A surface that mixes nonpolar side chains with charged ones asks two things of a binder: to cover the former, and to give the latter either a partner or access to water. The target here, an ABM domain-containing protein, presents such a site across helices, strands and loops, and a 94-residue minibinder meets it with its first and third helices. All structures and outcomes are computed rather than measured, each effect coming from a comparison of predicted interfaces.

Target sequence: MKKLGLLATLKAKSGKETEVEEFIKGAVELARKEDKTLTWYSFKIDNNTFGIFDTFENEEGRAAHLNGDIAKALMENAEKLLSEDPKIQMIDILSSK

Starting binder: GPPTASDLYIDLMKVGSKELDIVTKEVDPKDPEKAEKLLKELHKELIEVYKEAVKKNPKHKKRFKKFVKEMIGLLKKAFVRIFEEKVEAAKAAQ

In silico complex, binder last:
Amino acid sequence: MKKLGLLATLKAKSGKETEVEEFIKGAVELARKEDKTLTWYSFKIDNNTFGIFDTFENEEGRAAHLNGDIAKALMENAEKLLSEDPKIQMIDILSSK
Amino acid sequence: GPPTASDLYIDLMKVGSKELDIVTKEVDPKDPEKAEKLLKELHKELIEVYKEAVKKNPKHKKRFKKFVKEMIGLLKKAFVRIFEEKVEAAKAAQ
């Protein structure tokens, strides 16, 4: 059975790094309510670079997430918190365990 | 006030989710011509969302064009994948 992913990369504005971190940490509560989101990770790469990686059984689940509360909240806060628009990448998962 | 990137995202996803629901629920996997027609309609509708956003905020035309291009790509890939998944499910049920 094929699995799909979604990778969002977030670049925080100078002085907004903690706010971005707290936002994506708290978003896990919304992710828990998304029945079709199989796994959901928020992460920090470096001081100003953050991300979210999540997985879905199929495209229907990924599309539901893209139209969900996390994605909307992220876009509503992007201009205030991020130095550039979020980068969103569709992932075909090749293997997992 | 004038539309933001967030307003544009919400409008694009409203159009996109409607068309993704249609391909999920109403398109026969044995009817690729209907799927292709709907995909063309999706593209056209997303372009209209862009045109309205630019009309309301022409100073951001270049930024909106780049953003819409990226979102069109995501939504069309989603549409095609859903139809392909329906085709594969129909084959498995034979």

At the outset, helix 1 of the binder lays Ser6, Tyr9 and Met13 along the target's stretch from Leu66 to Glu76. Helix 3 contributes Arg63, Phe67, Leu74, Lys77, Arg81 and Ile82. Each variant is made from, and compared with, the template, meaning the best design so far.

Per the model, R81D probably lowers affinity for the target. The binder's Arg81 packs against the target's Glu59 and forms a salt bridge with Asp92, but also lies near the positive Lys2 and Arg62. Aspartate might suit those positive neighbours, yet the variant cannot be placed reliably, suggesting that arginine's reach and pairing matter more.

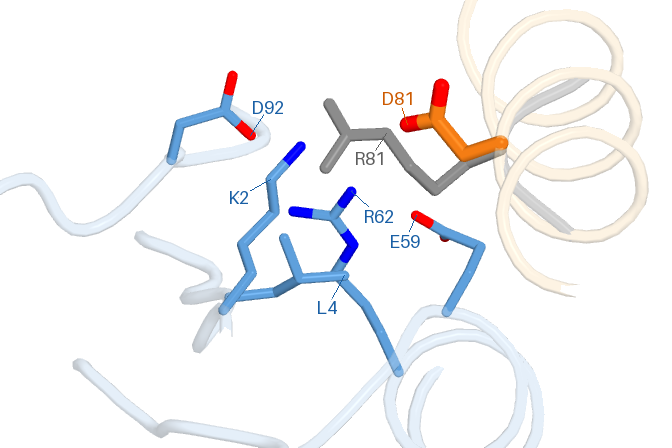
R81D is laid onto the template's pose near target Lys2, Glu59, Arg62 and Asp92, with the old side chain gray, the new one orange and target residues blue. Each close-up shows one of several predicted models, with close polar atoms joined by dashes; the text follows the consensus of the predictions, so the two can differ.

On this prediction, F67D would make binding much weaker. Phe67 in helix 3 rests on the target's Met75, and with aspartate there the model finds no convincing arrangement. A small, charged group that holds tightly to water is presumably a poor substitute for a ring against methionine.

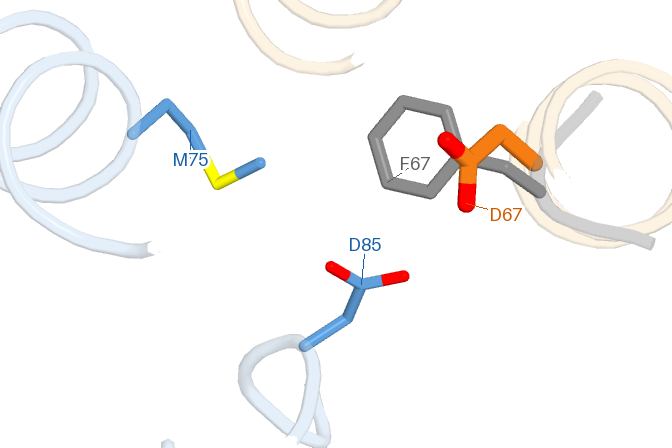
F67D is laid onto the template's pose beside target Met75 and Asp85.

If E85K is applied to the binder, binding is expected to go down. Glu85, late in helix 3, only grazes the target's Leu4, Asn58 and Glu59, yet reversing its charge leaves the docking uncertain. Such light contacts do not explain the loss.

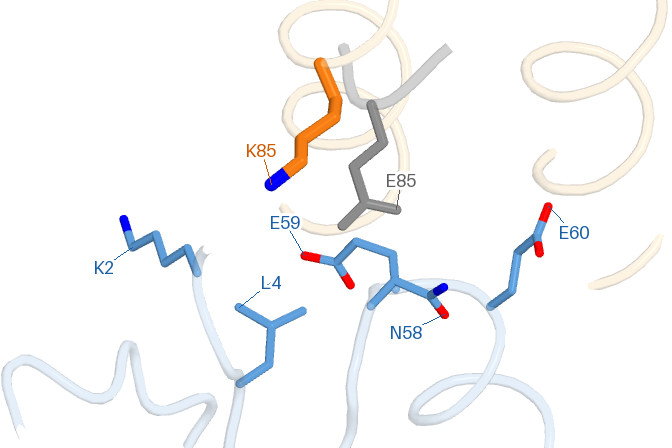
E85K is shown with target Lys2, Leu4, Asn58, Glu59 and Glu60.

Should A5L be adopted, the target is predicted to be held more tightly. Ala5 in helix 1 scarcely reaches the target's Met75, whereas leucine packs against its Asp85. The binder's Arg63 also settles against Asp85 and its Arg81 gains a salt bridge to Glu59, although Ser6 loses a hydrogen bond to the target's Glu76 backbone. The larger side chain seems to fill unused space, and this variant becomes the template.

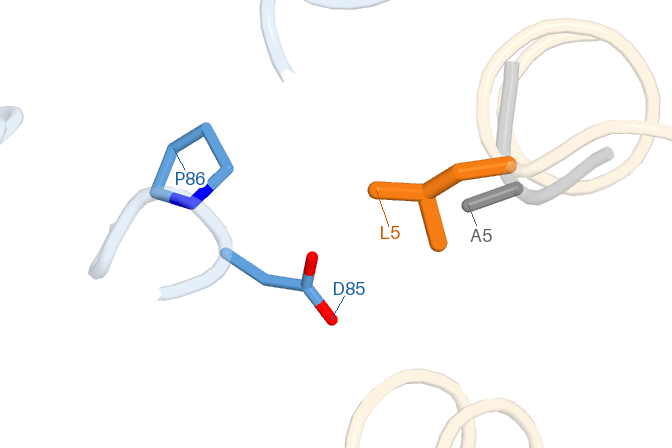
A5L is shown with target Asp85 and Pro86.

Per the model, S6K probably boosts affinity greatly. Lysine keeps serine's packing against the target's Met75 and Glu76 and adds a salt bridge to Glu76, while the binder's neighbouring Leu5 now meets Met75. A hydrocarbon stem with a positive tip plausibly suits a place where methionine adjoins an acid. Lys6 joins Leu5 in the template.

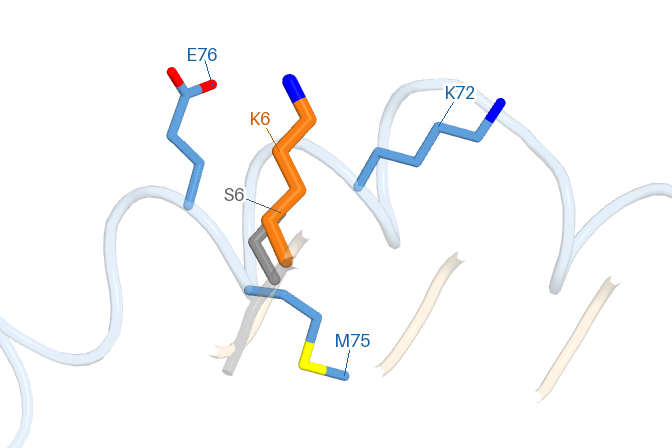
S6K is shown with target Lys72, Met75 and Glu76.

On this prediction, A92K would make binding essentially no different. Position 92 lies at the far end of helix 3, where neither alanine nor lysine keeps any lasting contact with the target. The template retains alanine.

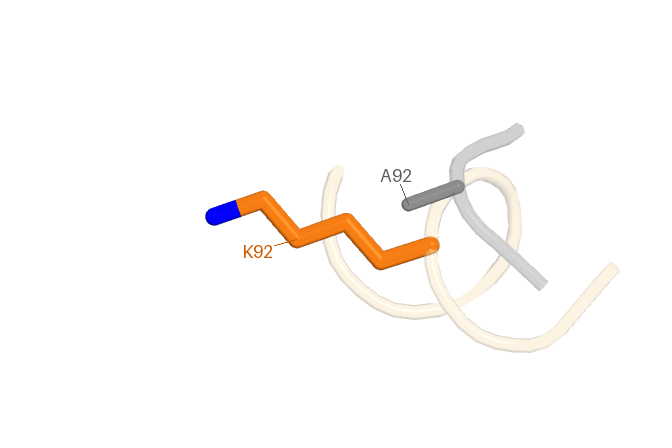
A92K is shown with no target residue close enough to draw.

If R63M is applied, computed binding goes down sharply. In the template, Arg63 of helix 3 forms salt bridges with the target's Glu79 and Asp85 and packs against the latter. Methionine is long and flexible but cannot form such bridges, a likely part of why the variant has no dependable docking.

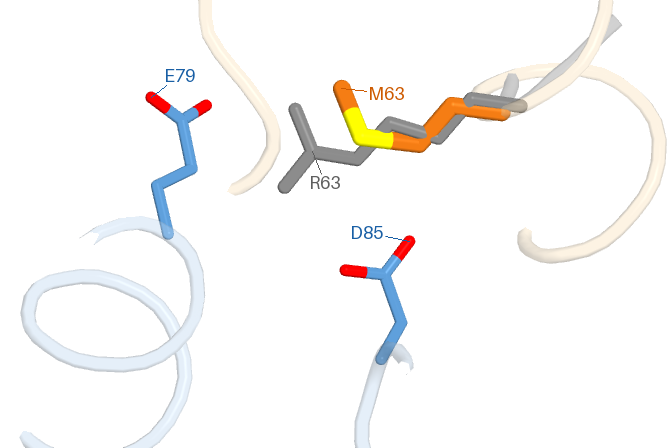
R63M is laid onto the template's pose beside target Glu79 and Asp85.

Should R81P be adopted, the target is expected to be held far more weakly. The binder's Arg81 now lies against the target's Leu4 and Glu59 and pairs with Glu59 and Asp92; proline sustains none of this. Lacking a backbone amide hydrogen, it may also disturb helix 3.

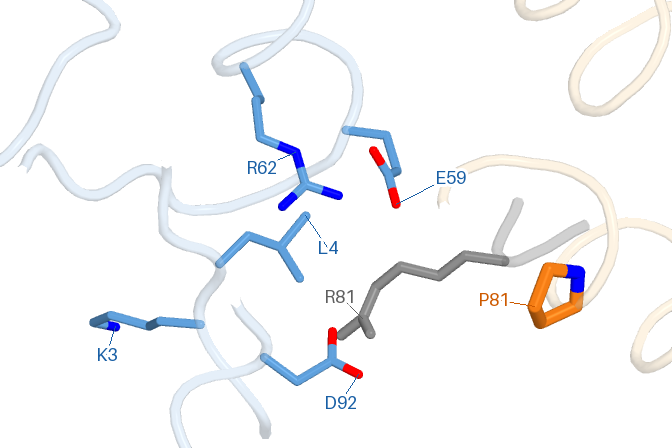
R81P is shown with target Leu4, Glu59, Arg62 and Asp92.

Per the model, L74K probably lowers affinity severely. Leu74, midway along helix 3, covers the target's strand residues Ile88 and Met90, and the lysine variant cannot be positioned with confidence. The likely cost is that of pressing a charge onto a nonpolar patch.

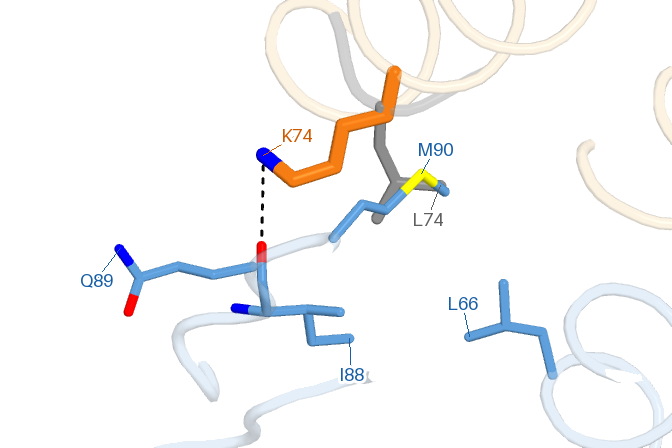
L74K is shown with target Leu66, Ile88, Gln89 and Met90.

On this prediction, R63D would make binding weaker. Aspartate gives up arginine's salt bridges to the target's Glu79 and Asp85 and only brushes Asp85, against which the binder's Phe67 now packs. Lost pairing fits both swaps at position 63, but the contacts do not establish why an acid facing acids fares less badly than neutral methionine.

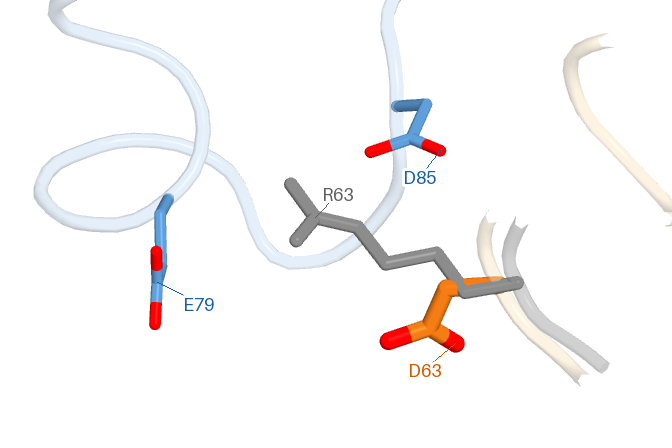
R63D is shown with target Glu79 and Asp85.

If M13F and L74I are applied together, predicted binding stays about flat. In helix 1, Phe13 keeps methionine's contact with the target's Leu66 but not Asn67, while Ile74 covers Ile88 and Met90 as leucine does. The binder's Ala78 and Glu85 gain contacts with the target's Glu59, but its Ser17 loses a hydrogen bond to Asn67, and Arg63 and Arg81 shed some packing. Gains and losses may cancel, and neither swap is kept.

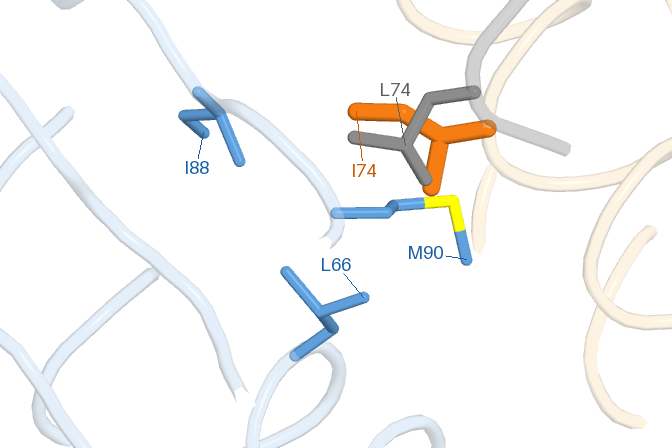
L74I is shown with target Leu66, Ile88 and Met90.

Should H60K be adopted, the target is predicted to be held about equally tightly. His60, in a binder loop, has no persistent partner, while lysine reaches the target's Glu79 to form a salt bridge. This may add little because the binder's Arg63 already pairs with that acid. The template is unchanged.

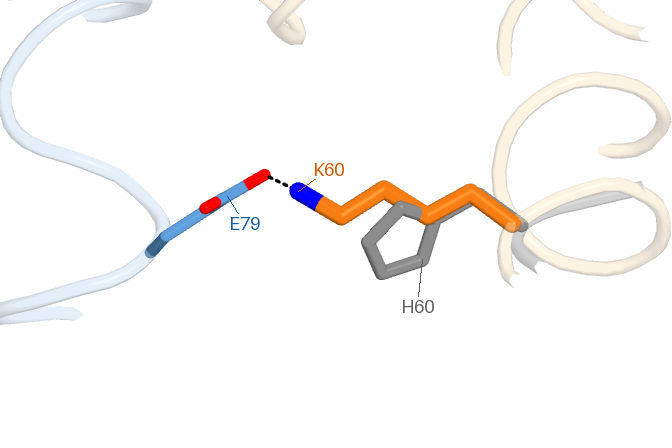
H60K is shown with target Glu79.

Per the model, L5A probably lowers affinity by a wide margin. Returning to alanine trades leucine's packing against the target's Met75 and Asp85 for glancing contact with these and Glu79. The binder's Phe67 and Ala78 pick up packing elsewhere, while Ser17 loses its hydrogen bond. The reversal supports the inference that position 5 needs bulk.

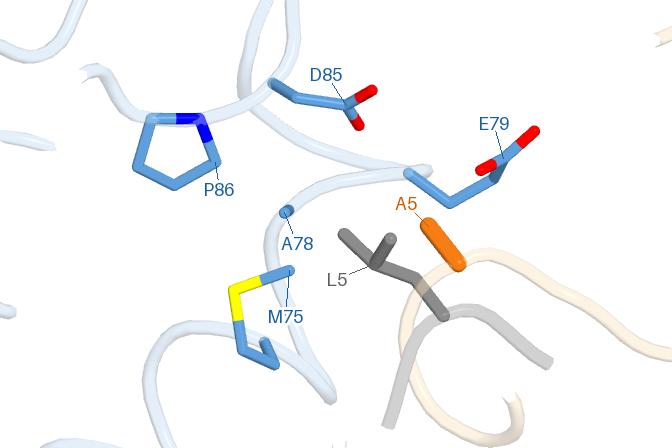
L5A is shown with target Met75, Glu79 and Asp85.

On this prediction, K6H with M13L would make binding much weaker. His6 still lies against the target's Met75 and Glu76 but lacks lysine's salt bridge, as befits a shorter, mostly neutral side chain. Leu13 keeps contact with the target's Asn67 and loses Leu66. Either loss in helix 1 could matter, and their shares cannot be separated.

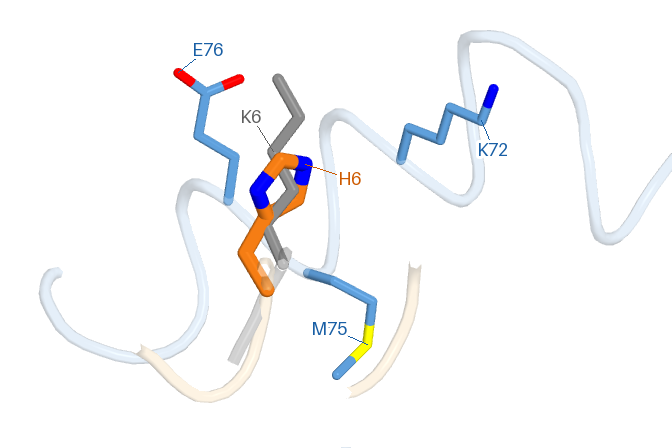
K6H is shown with target Lys72, Met75 and Glu76.

If M13S is applied, modelled binding goes down steeply. Serine hardly reaches the target's Leu66 and Asn67, both of which methionine covers. Farther off, the binder's Arg81 loses its packing and salt bridge with Glu59, although Ala78 gains contact with the target's Met90. Position 13 appears to need enough nonpolar reach to meet Leu66.

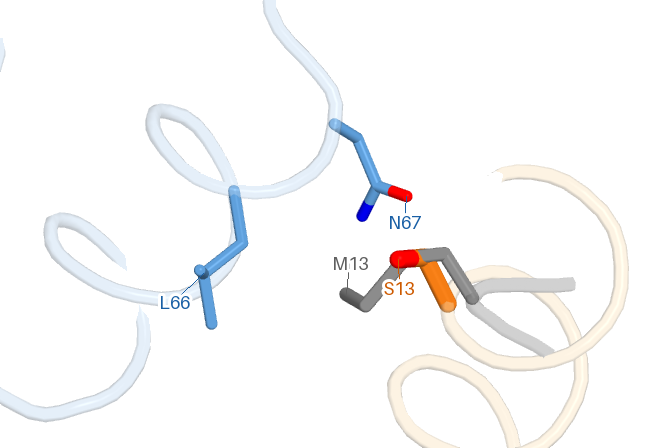
M13S is shown with target Leu66 and Asn67.

Should M13Y and S17F be adopted, the target is expected to be held far more weakly. In the template, Met13 lies against the target's Leu66 and Asn67, and Ser17 hydrogen-bonds to Asn67; the variant yields no trustworthy placement. Aromatic rings a turn apart on helix 1 may crowd the site, and phenylalanine cannot replace serine's hydroxyl, but neither swap is tested alone.

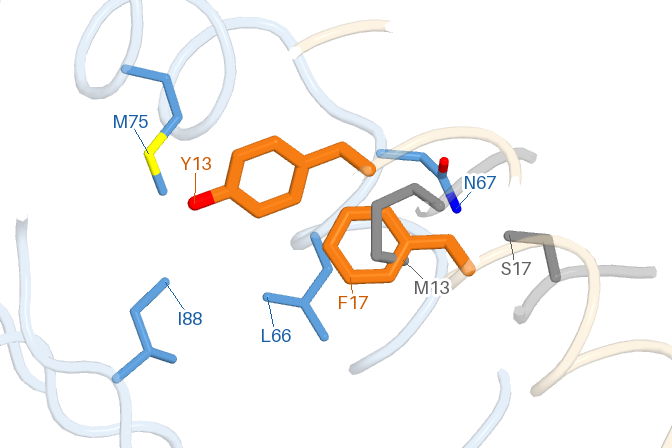
M13Y and S17F are laid onto the template's pose near target Leu66, Asn67, Met75 and Ile88.

Per the model, L74V with A78S probably boosts affinity. The smaller Val74 keeps the target's Met90 but loses Ile88. A turn along helix 3, where alanine only skims Glu59 and Met90, Ser78 packs against Glu59 and hydrogen-bonds to it, and the binder's Glu85 gains a hydrogen bond to that residue's backbone. The polar gains may outweigh the lost packing, though credit belongs to the pair. Both swaps enter the template.

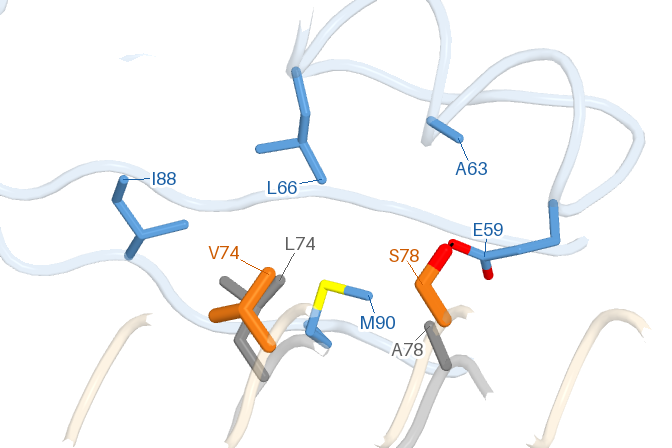
L74V and A78S are shown with target Glu59, Ile88 and Met90.

On this prediction, I82G would make binding stronger. Ile82 in helix 3 presses against the target's Glu59, which glycine scarcely touches. Meanwhile the binder's Val74 gains contact with Ile88, and its Arg81 no longer sits close to the target's positive Arg62. Glycine usually destabilizes a helix, but removing bulk here may let this one seat better. The swap is kept.

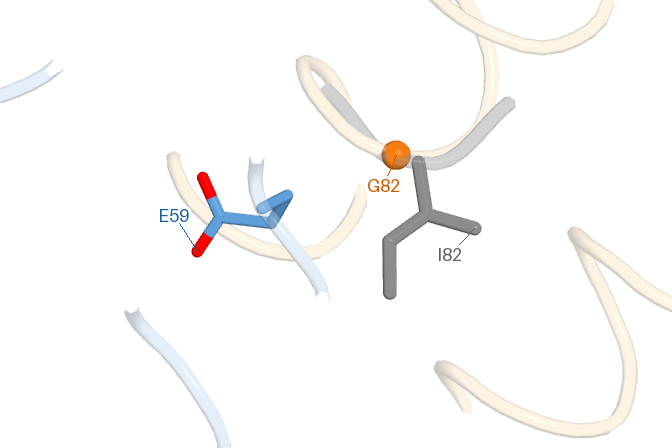
I82G is shown with target Glu59.

The best design overall carries A5L, S6K, L74V, A78S and I82G. Its interface is modelled with confidence, and it is predicted to bind far better than the starting design.

Final binder: GPPTLKDLYIDLMKVGSKELDIVTKEVDPKDPEKAEKLLKELHKELIEVYKEAVKKNPKHKKRFKKFVKEMIGVLKKSFVRGFEEKVEAAKAAQ

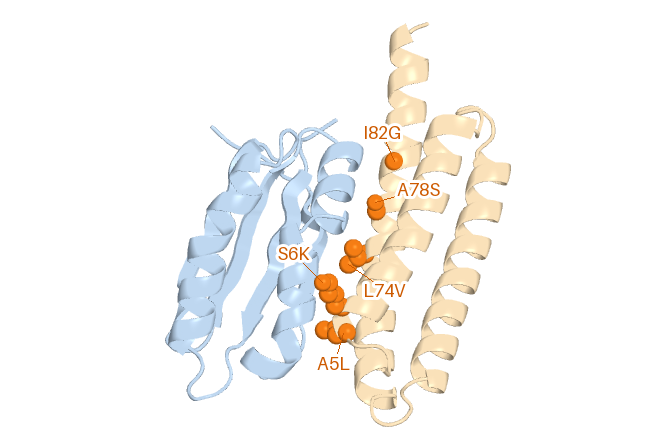
The whole final complex is shown with the target pale blue, the binder pale orange and the side chains that differ from the start as orange spheres.

The predictions favor a binder that covers the target's nonpolar patches and reaches its acids with long positive side chains. On helix 1, that means leucine's bulk at position 5 against the target's Met75 and Asp85, lysine at 6 for Glu76, and a long nonpolar side chain at 13 for Leu66. The binder's Tyr9, Ile10 and Ser17 also line this face, though none is varied alone. On helix 3, the predictions favor arginine at 63 for the target's Glu79 and Asp85, phenylalanine at 67 for Met75, a branched nonpolar residue at 74 for Ile88 and Met90, and arginine at 81 for Asp92. Beside the target's Glu59 they prefer small residues: serine at 78, tested only together with Val74, and glycine at 82.

They disfavor charge on the nonpolar contacts at binder positions 67 and 74, short side chains at 5 and 13, paired aromatic rings at 13 and 17, charge reversal at 85, and the loss of either Arg63 or Arg81. Positive charge added at the periphery, at 60 or 92, brings no predicted gain, even where it forms a salt bridge.